A phenylalanine sits one residue from the end of the target chain, in a loop beside short helices that offer a mix of hydrophobic side chains, backbone groups and aspartates. The target is a heme utilization protein from unclassified Candidatus Riflebacteria, possibly just one domain of it, and the binder is a helical miniprotein of 65 residues.

Target sequence: MTTAQIASLSTDQIADLTTTQAKGLTALQIKALSTDQVAEIEAVDIQQFTATQIAAFTTTQIPALTSDQINALSATQIKALTTAQITSLSNAQIDNFTSDDIQALTNVQISKLTTTQITGLSTDQIAALTTSQISALTPDQVAVMTTDQIQALNFA

Starting binder: SRFREARRDILEAIMEQDISREELRRRIEEAAAELGMEGSAEFEQARKQFYFVWEYRQKARRRAQ

Co-folded model of the target and the binder:
């Protein structure tokens, strides 16, 4: 299937993709999807995407991922997000990150969270940061943390 | 609680006032004594939070120069 053919699929046709068909999408085919098509990929299919497929989403497509799709991501898939993809996540999407999801972020991914994303982290999410991840925070990131967020940092 | 308020006050001083490391140490030790929390695990976490934020604020000031 060409990128033009994949781009022509309706949202219903995207929702009807089998897991085998979804796993067969190439990076170029994923990049060709509209934001409406991305939002219609079933969470169970997202769950089966390789690191290469996860990394293929464009920064325009990333904000279209739904809460169900975000919740389907494994630790391996979270680590596969590029720094550009991390910065493109909305605060609403980051709100869906569990403690395990937060802990899965690499130190480089932590260092690339924007100051807006930092201020949006809940105290439970801040409390999930490991000592290694705390060390990865930049001065600009720490400068925007609220007193409640600072109080949640766990140095044990 | 008295501990929560004391911790908030010290953090606000670090973030909003340009206090020296010596002034920070003095405020921390006074708070620990007034609360009767010297050596407690809970207060030790707060101490680490205070110095972490203070050190990062100094790094940001030096980089802005």
């Amino acid at each position: 299937m060409t990128t033009a053919q994949i781009a022509s699929l309706s949202t219903d046709q995207i929702a009807d993709l089998t897991t085998t068909q979804a796993k067969g999408l190439t990076a170029l085919q994923i990049k060709a999807l509209s934001t409406d098509q991305v939002a219609e990929i079933e969470a169970v299919d997202i769950q089966q995407f390789t690191a290469t497929q996860i990394a293929a989403f464009t920064t325009t497509q990333i904000p279209a991922l739904t809460s169900d799709q975000i919740n389907a991501l494994s630790a391996t898939q979270i680590k596969a997000l590029t720094t550009a993809q991390i910065t493109s996540l909305s605060n609403a999407q980051i709100d869906n990150f569990t403690s395990d999801d937060i802990q899965a972020l690499t130190n480089v991914q932590i260092s690339k969270l924007t100051t807006t994303q930092i201020t949006g982290l809940s105290t439970d999410q801040i409390a999930a940061l490991t000592t290694s991840q705390i060390s990865a925070l930049t001065p600009d990131q720490v400068a925007v943390m609220t007193t409640d967020q600072i109080q949640a940092l766990n140095f044990a | 609680s008295r501990f929560r308020e004391a911790r908030r006050d010290i953090l606000e001083a670090i973030m909003e006032q340009d206090i020296s490391r010596e002034e920070l140490r003095r405020r921390i030790e006074e708070a620990a004594a007034e609360l009767g929390m010297e050596g407690s695990a809970e207060f030790e976490q707060a101490r680490k939070q205070f110095y972490f934020v203070w050190e990062y604020r100094q790094k940001a000031r030096r980089r802005a120069q």

Every structure and outcome here comes from computational prediction, not from experiment. Each variant is compared with the reference, the best design so far. Residues numbered up to 65 are the binder's, and higher numbers are the target's.

At the start, binder helix 1 lays R7 and L11 against target Q151, with L11 also reaching T147 and I150. On helix 3, Q45, K48, Q49 and F52 gather around the target's loop phenylalanine, F155. Farther along, V53 meets I150, while Y56 and R63 meet P139.

Q45E+K48D is predicted to be strongly damaging. In the reference, both helix 3 residues lie against F155, and Q45 hydrogen-bonds to its backbone. The variant has no reliable placement on the target, so its contacts are unknown. Carboxylates plausibly make poor neighbors for an aromatic ring near the chain's acidic end.

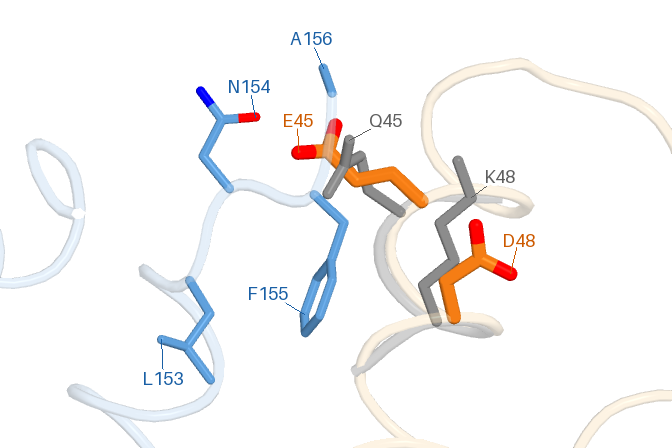
Q45E+K48D overlaid on the reference pose near target F155 and A156, with old side chains gray, new ones orange and target residues blue. Here and below, any dashes link polar atoms that lie close in one sampled model; only those that persist from model to model count as bonds in the text.

For R7Y+Q45V+K48E, the predicted effect is negative. These replacements alter the helix 1 contact with Q151 as well as the residues beside F155, and the pose is again uncertain. Valine cannot make glutamine's side-chain hydrogen bond, but no single replacement can be blamed.

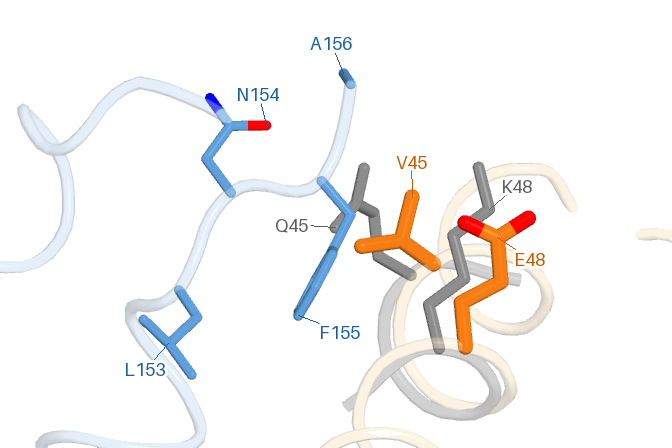
Q45V and K48E overlaid on the reference pose beside target L153 to A156.

Q49L+F52L+R63Q has a strongly negative predicted effect. Reference Q49 bonds to the backbone of Q151 and L153, F52 sits among I134, V142, L153 and F155, and R63 touches P139. A leucine at 52 may fill that hydrophobic patch poorly, though without a trustworthy pose this remains a guess.

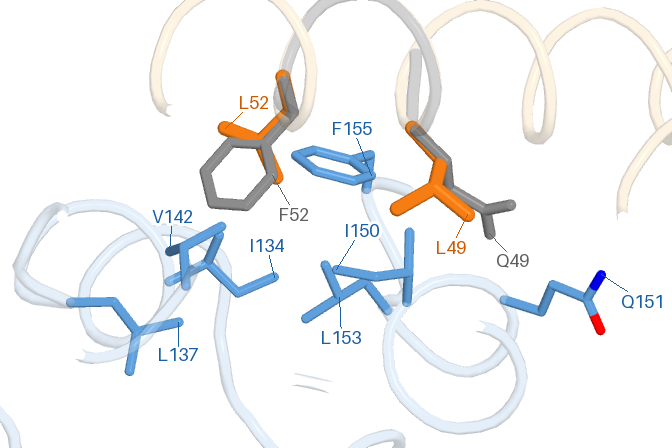
Q49L and F52L overlaid on the reference pose among target I134, V142, L153 and F155.

K48D+Y56Q is predicted to be damaging. D48 still touches F155, but Q45 loses its bond to that residue's backbone and Q49 leaves I150. The smaller Q56 keeps tyrosine's hydrogen bond to the L137 backbone while giving up S135 and T138.

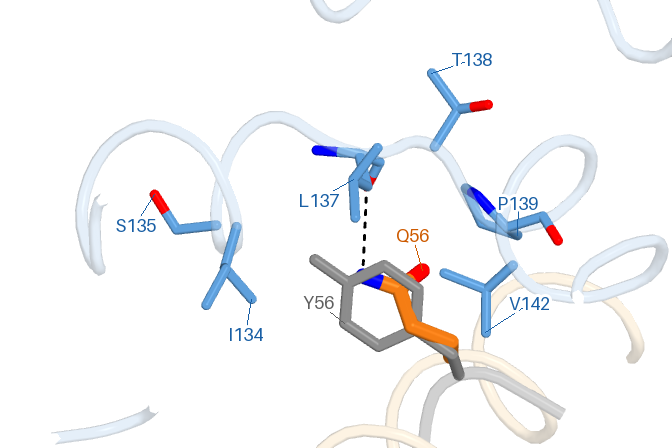
Y56Q beside target S135, L137, P139 and V142.

With Q17E+Y56Q, the predicted effect is positive, and this variant becomes the reference. Position 17, on helix 1, has no stable target contact before or after. Q56 now touches only V142, while M15 gains A143 and V53 gains V142, as though removing the ring lets the helices settle differently. Since Y56Q also appears in the preceding variant, K48D looks like the liability there, although Q17E may contribute here.

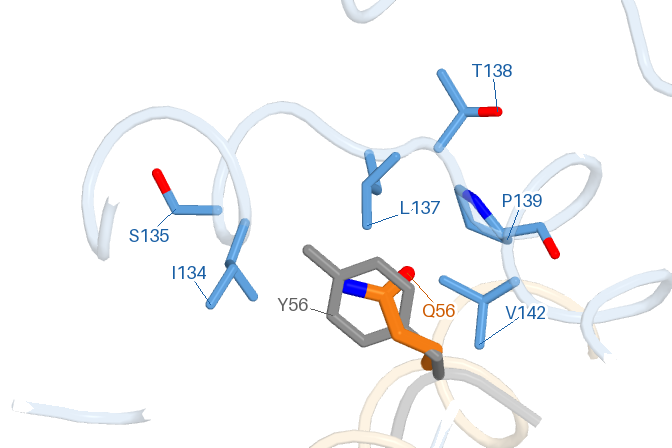
Y56Q with target V142 and the neighboring I134 to P139 segment.

A33R+Q45K is predicted to be damaging. Position 33 on helix 2 stays clear of the target. K45 rests on A156 in place of F155 and loses glutamine's backbone bond, while K48 slips off F155 and F52 off L153. New contacts elsewhere, including E12 with T147, apparently do not make up for the looser hold on this loop.

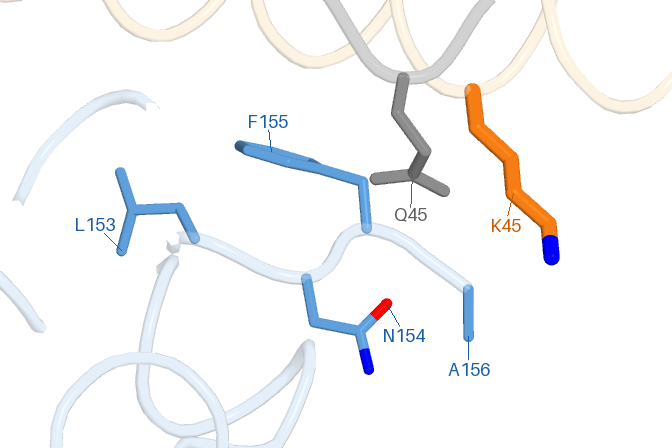
Q45K next to target F155 and A156.

The predicted effect of R4I+R57E is strongly negative. R4 on helix 1 only grazes D148 and Q151, R57 on helix 3 only grazes A143, and neither new residue makes a lasting contact. The contacts explain little, but losing positive charge near a surface bearing D140 and D148 may matter.

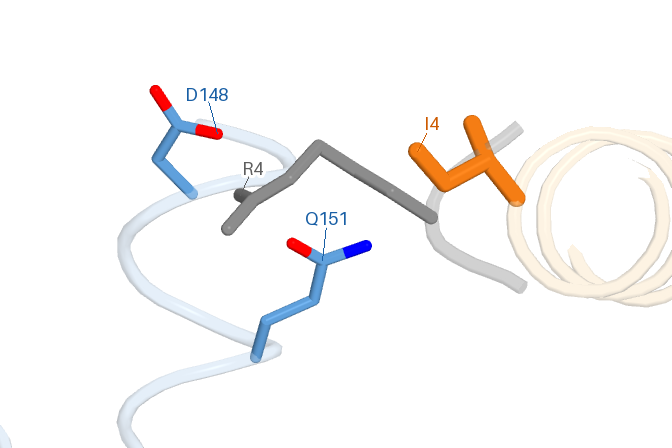
R4I near target D148 and Q151.

M15F+F52W is predicted to be highly damaging. F15 trades methionine's contact with A143 for V142 and I150. W52 keeps I134, V142 and F155 but loses L137 and L153, and Q49 detaches from Q151. Together, the larger side chains may crowd the center of the interface.

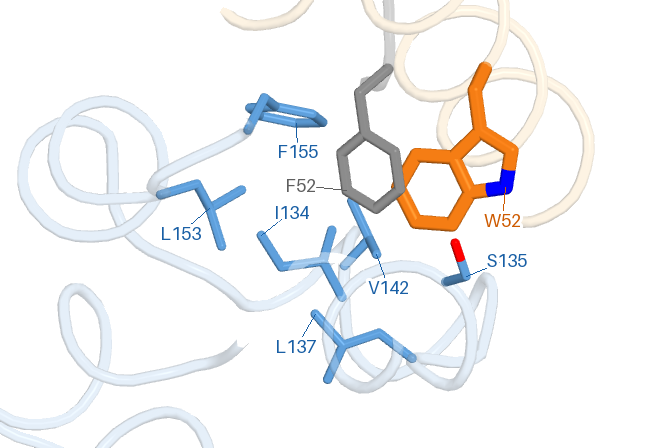
F52W among target I134, V142, L153 and F155.

L11Y+Q56E also has a strongly negative predicted effect. Y11 touches T147, I150 and Q151 just as leucine does, and E56 stays on V142, yet the contacts of M15 with A143 and V53 with V142 disappear. A bulky ring could prop the helices away, and a carboxylate is an unlikely match for valine.

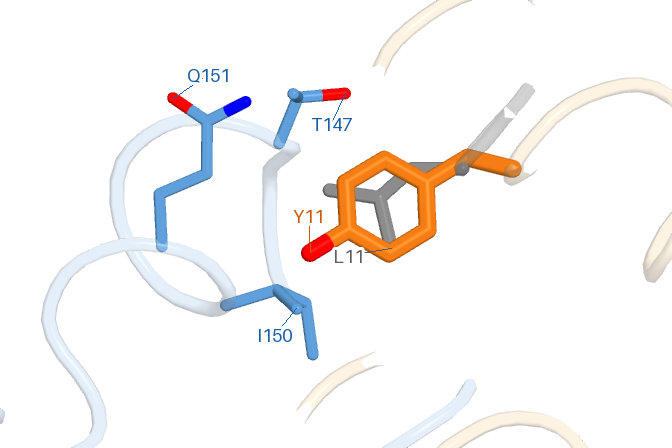
L11Y against target T147, I150 and Q151.

L11I+Q49K+R57L is predicted to be advantageous and is carried forward as the reference. I11 keeps leucine's partners. K49 adds the I150 backbone to the bonds with Q151 and L153, an arrangement suited to an ammonium group facing carbonyls at the end of a helix. L57 makes a nonpolar contact with A143, which arginine hardly reached. R8 now bonds to Q151, although R7 leaves that residue and Q45 loses its bond to F155. The gain belongs to the combination.

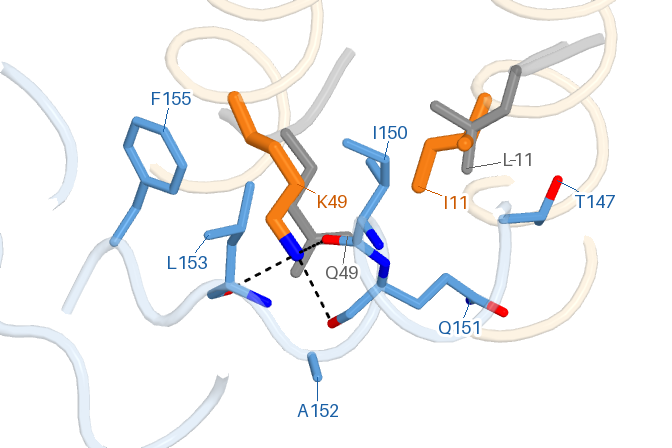
Q49K and L11I with target T147, I150, Q151, L153 and F155.

R8T+E16H is predicted to be tolerated, with essentially no change, so the reference stays. On helix 1, T8 keeps a hydrogen bond to Q151 but gives up arginine's salt bridge with D148 and its packing. Position 16 merely brushes T147 either way. A new bond from E12 to T147 may compensate, and the salt bridge appears dispensable in this setting.

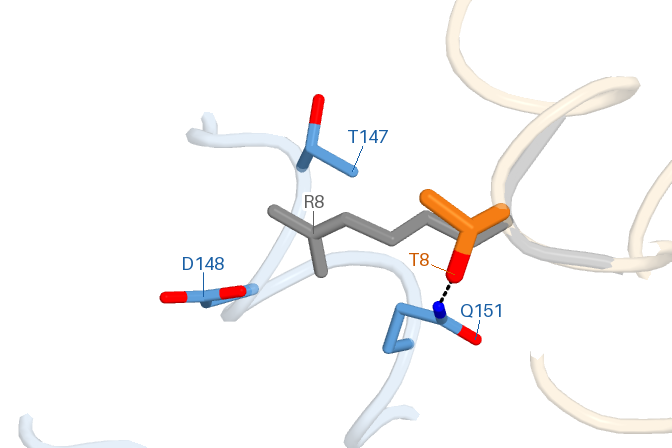
R8T near target T147, D148 and Q151.

For E12N+F52M, the predicted effect is sharply negative. Position 12 scarcely meets T147 before or after. M52 holds I134 and F155 but loses V142, while R8 loses its polar links to D148 and Q151, and K49 its bond to I150. A flexible chain probably braces this patch less well than a flat ring.

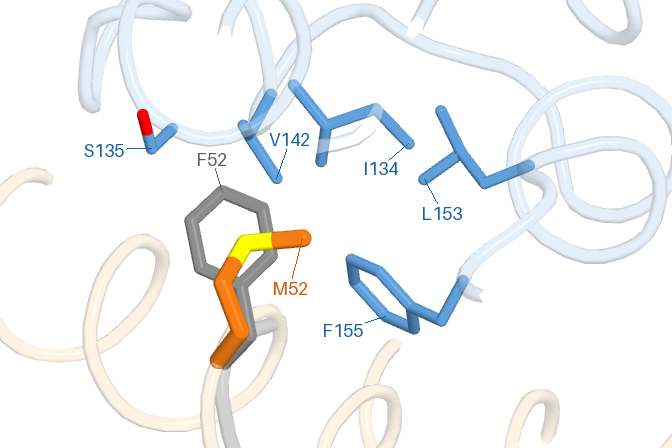
F52M among target I134, V142 and F155.

M15E+K49Q+Q56M is predicted to be damaging. E15 bonds to T147, but places a charge against the hydrophobic I150. Returning to Q49 gives up the bond to the I150 backbone, and M56 exchanges the bond to L137 for contact with T138. Any of these could contribute.

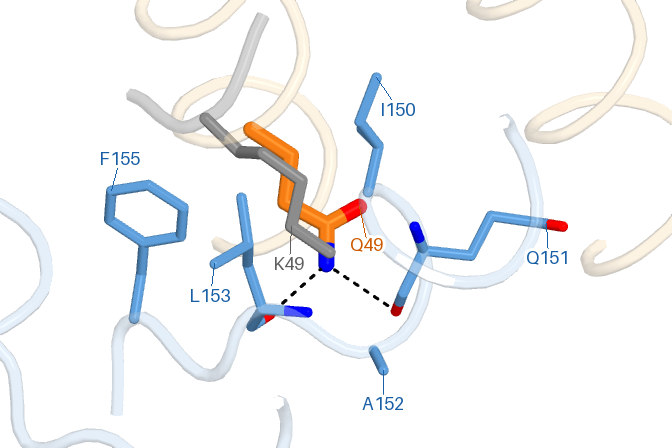
K49Q beside target I150, Q151, L153 and F155.

Q56F+A60H has a strongly negative predicted effect. In the reference, both helix 3 residues rest on P139, and Q56 also touches V142 and bonds to the L137 backbone. The variant cannot be placed with confidence. There may be too little room for a pair of rings beside the proline.

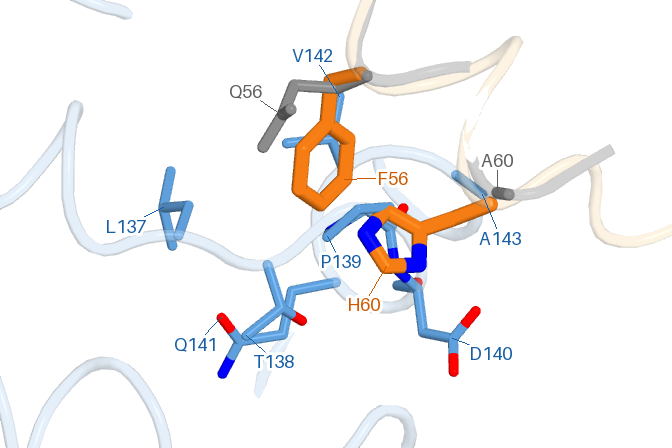
Q56F+A60H overlaid on the reference pose near target L137, P139 and V142.

K48L+Q56N is predicted to be tolerated, about level with the reference, and is not kept. Position 48 by now only skims F155, as lysine or leucine. N56 stays on P139 and V142 without the bond to L137, suggesting that a compact neutral amide matters more than that particular bond.

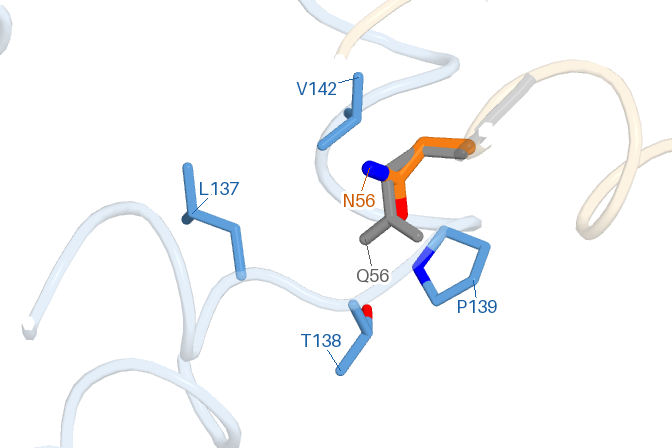
Q56N beside target L137, P139 and V142.

R8H+Q56Y is predicted to be very damaging. H8 keeps its packing on T147 and Q151 but loses both the D148 salt bridge and the Q151 hydrogen bond, which threonine retained. Y56 bonds to the backbone of S135 instead of L137 and adds T138. The result fits a preference for less bulk at 56, though R8H may share the cost.

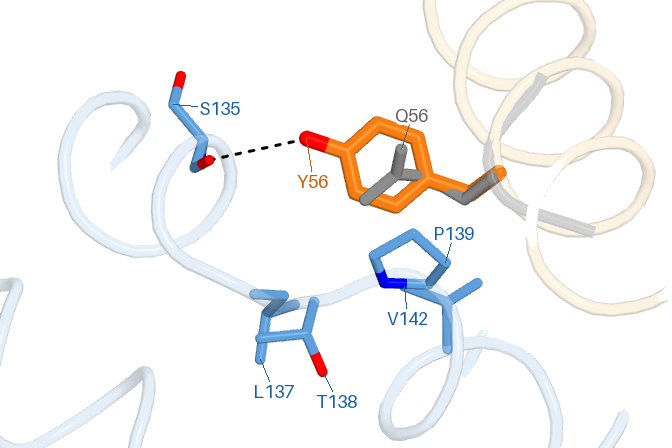
Q56Y with target S135, L137, T138, P139 and V142.

The predicted effect of E16D+K49R+V53I is strongly negative. D16 loses an already faint contact with T147, and I53 reaches V142 as well as I150. R49 keeps only its contact with F155, losing all of lysine's backbone bonds and the packing on L153. The broad guanidinium group may not fit where lysine does, so positive charge alone seems insufficient.

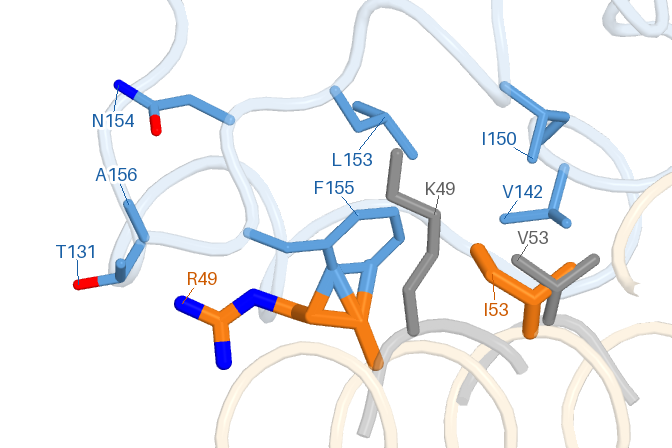
K49R and V53I near target V142, I150, L153 and F155.

R4F+K49L is predicted to be advantageous and becomes the reference. F4 lies against Q151, which arginine only grazed, and bonds to it through the binder's backbone. R7 takes over from R8 at Q151, bonding to both its side chain and backbone. L49 gives up lysine's hydrogen bonds but keeps L153 and F155, natural partners for leucine. Position 49 can evidently be nonpolar in this setting, which points toward F52L or R63Q in the earlier variant containing Q49L, although the background differs.

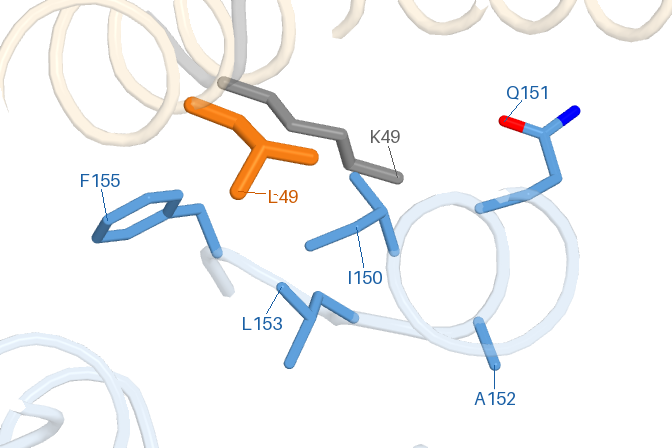
K49L beside target I150, Q151, L153 and F155.

I11L+M15Q+Q45E is predicted to be strongly damaging. L11 loses T147, while Q15 stays on I150 and gains bonds to T147 and the M145 backbone. E45 drifts from F155 and A156, losing glutamine's bond to the A156 backbone, and F4 loses its hold on Q151. The added hydrogen bonds apparently cannot offset weakening both the helix 1 and loop contacts.

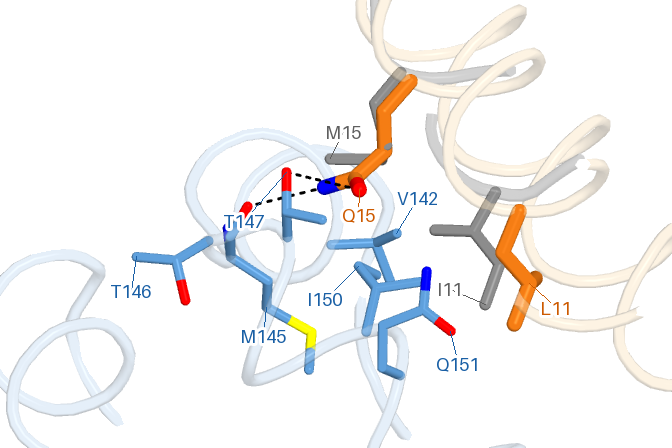
M15Q and I11L near target M145, T147, I150 and Q151.

The best design overall carries R4F+L11I+Q17E+Q49L+Y56Q+R57L. Its interface is modelled with confidence, and it is predicted to be a large improvement over the start.

Final binder: SRFFEARRDIIEAIMEEDISREELRRRIEEAAAELGMEGSAEFEQARKLFYFVWEQLQKARRRAQ

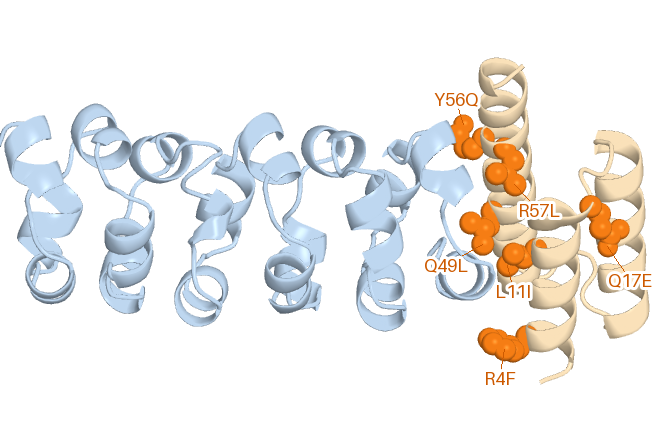
The final complex, with the target pale blue, the binder pale orange and side chains that differ from the start as orange spheres.

The predictions favor a binder that covers the target's hydrophobic center with closely fitted side chains. Phenylalanine at 52 spans I134, V142 and F155, and every variant that changes it fares much worse. Around it, the preferred set is isoleucine at 11, methionine at 15 and valine at 53 against I150, with leucine at 57 against V142 and A143. Position 49 accepts either a lysine that bonds to the backbone or a leucine that packs on L153 and F155.

At the edges, the predictions favor glutamine at 45 beside F155 and A156, a small neutral amide at 56 and alanine at 60 beside P139, and F4 with R7 on Q151. R8 and R63 pair with D148 and D140, though the R8 salt bridge seems optional. The patterns to avoid are acidic residues at 45, 48, 56 or 57, arginine at 49, polar residues at 15, and rings at 11, 15, 56 or 60. Because the replacements are all made in combination, these preferences are inferences, best supported where several variants agree.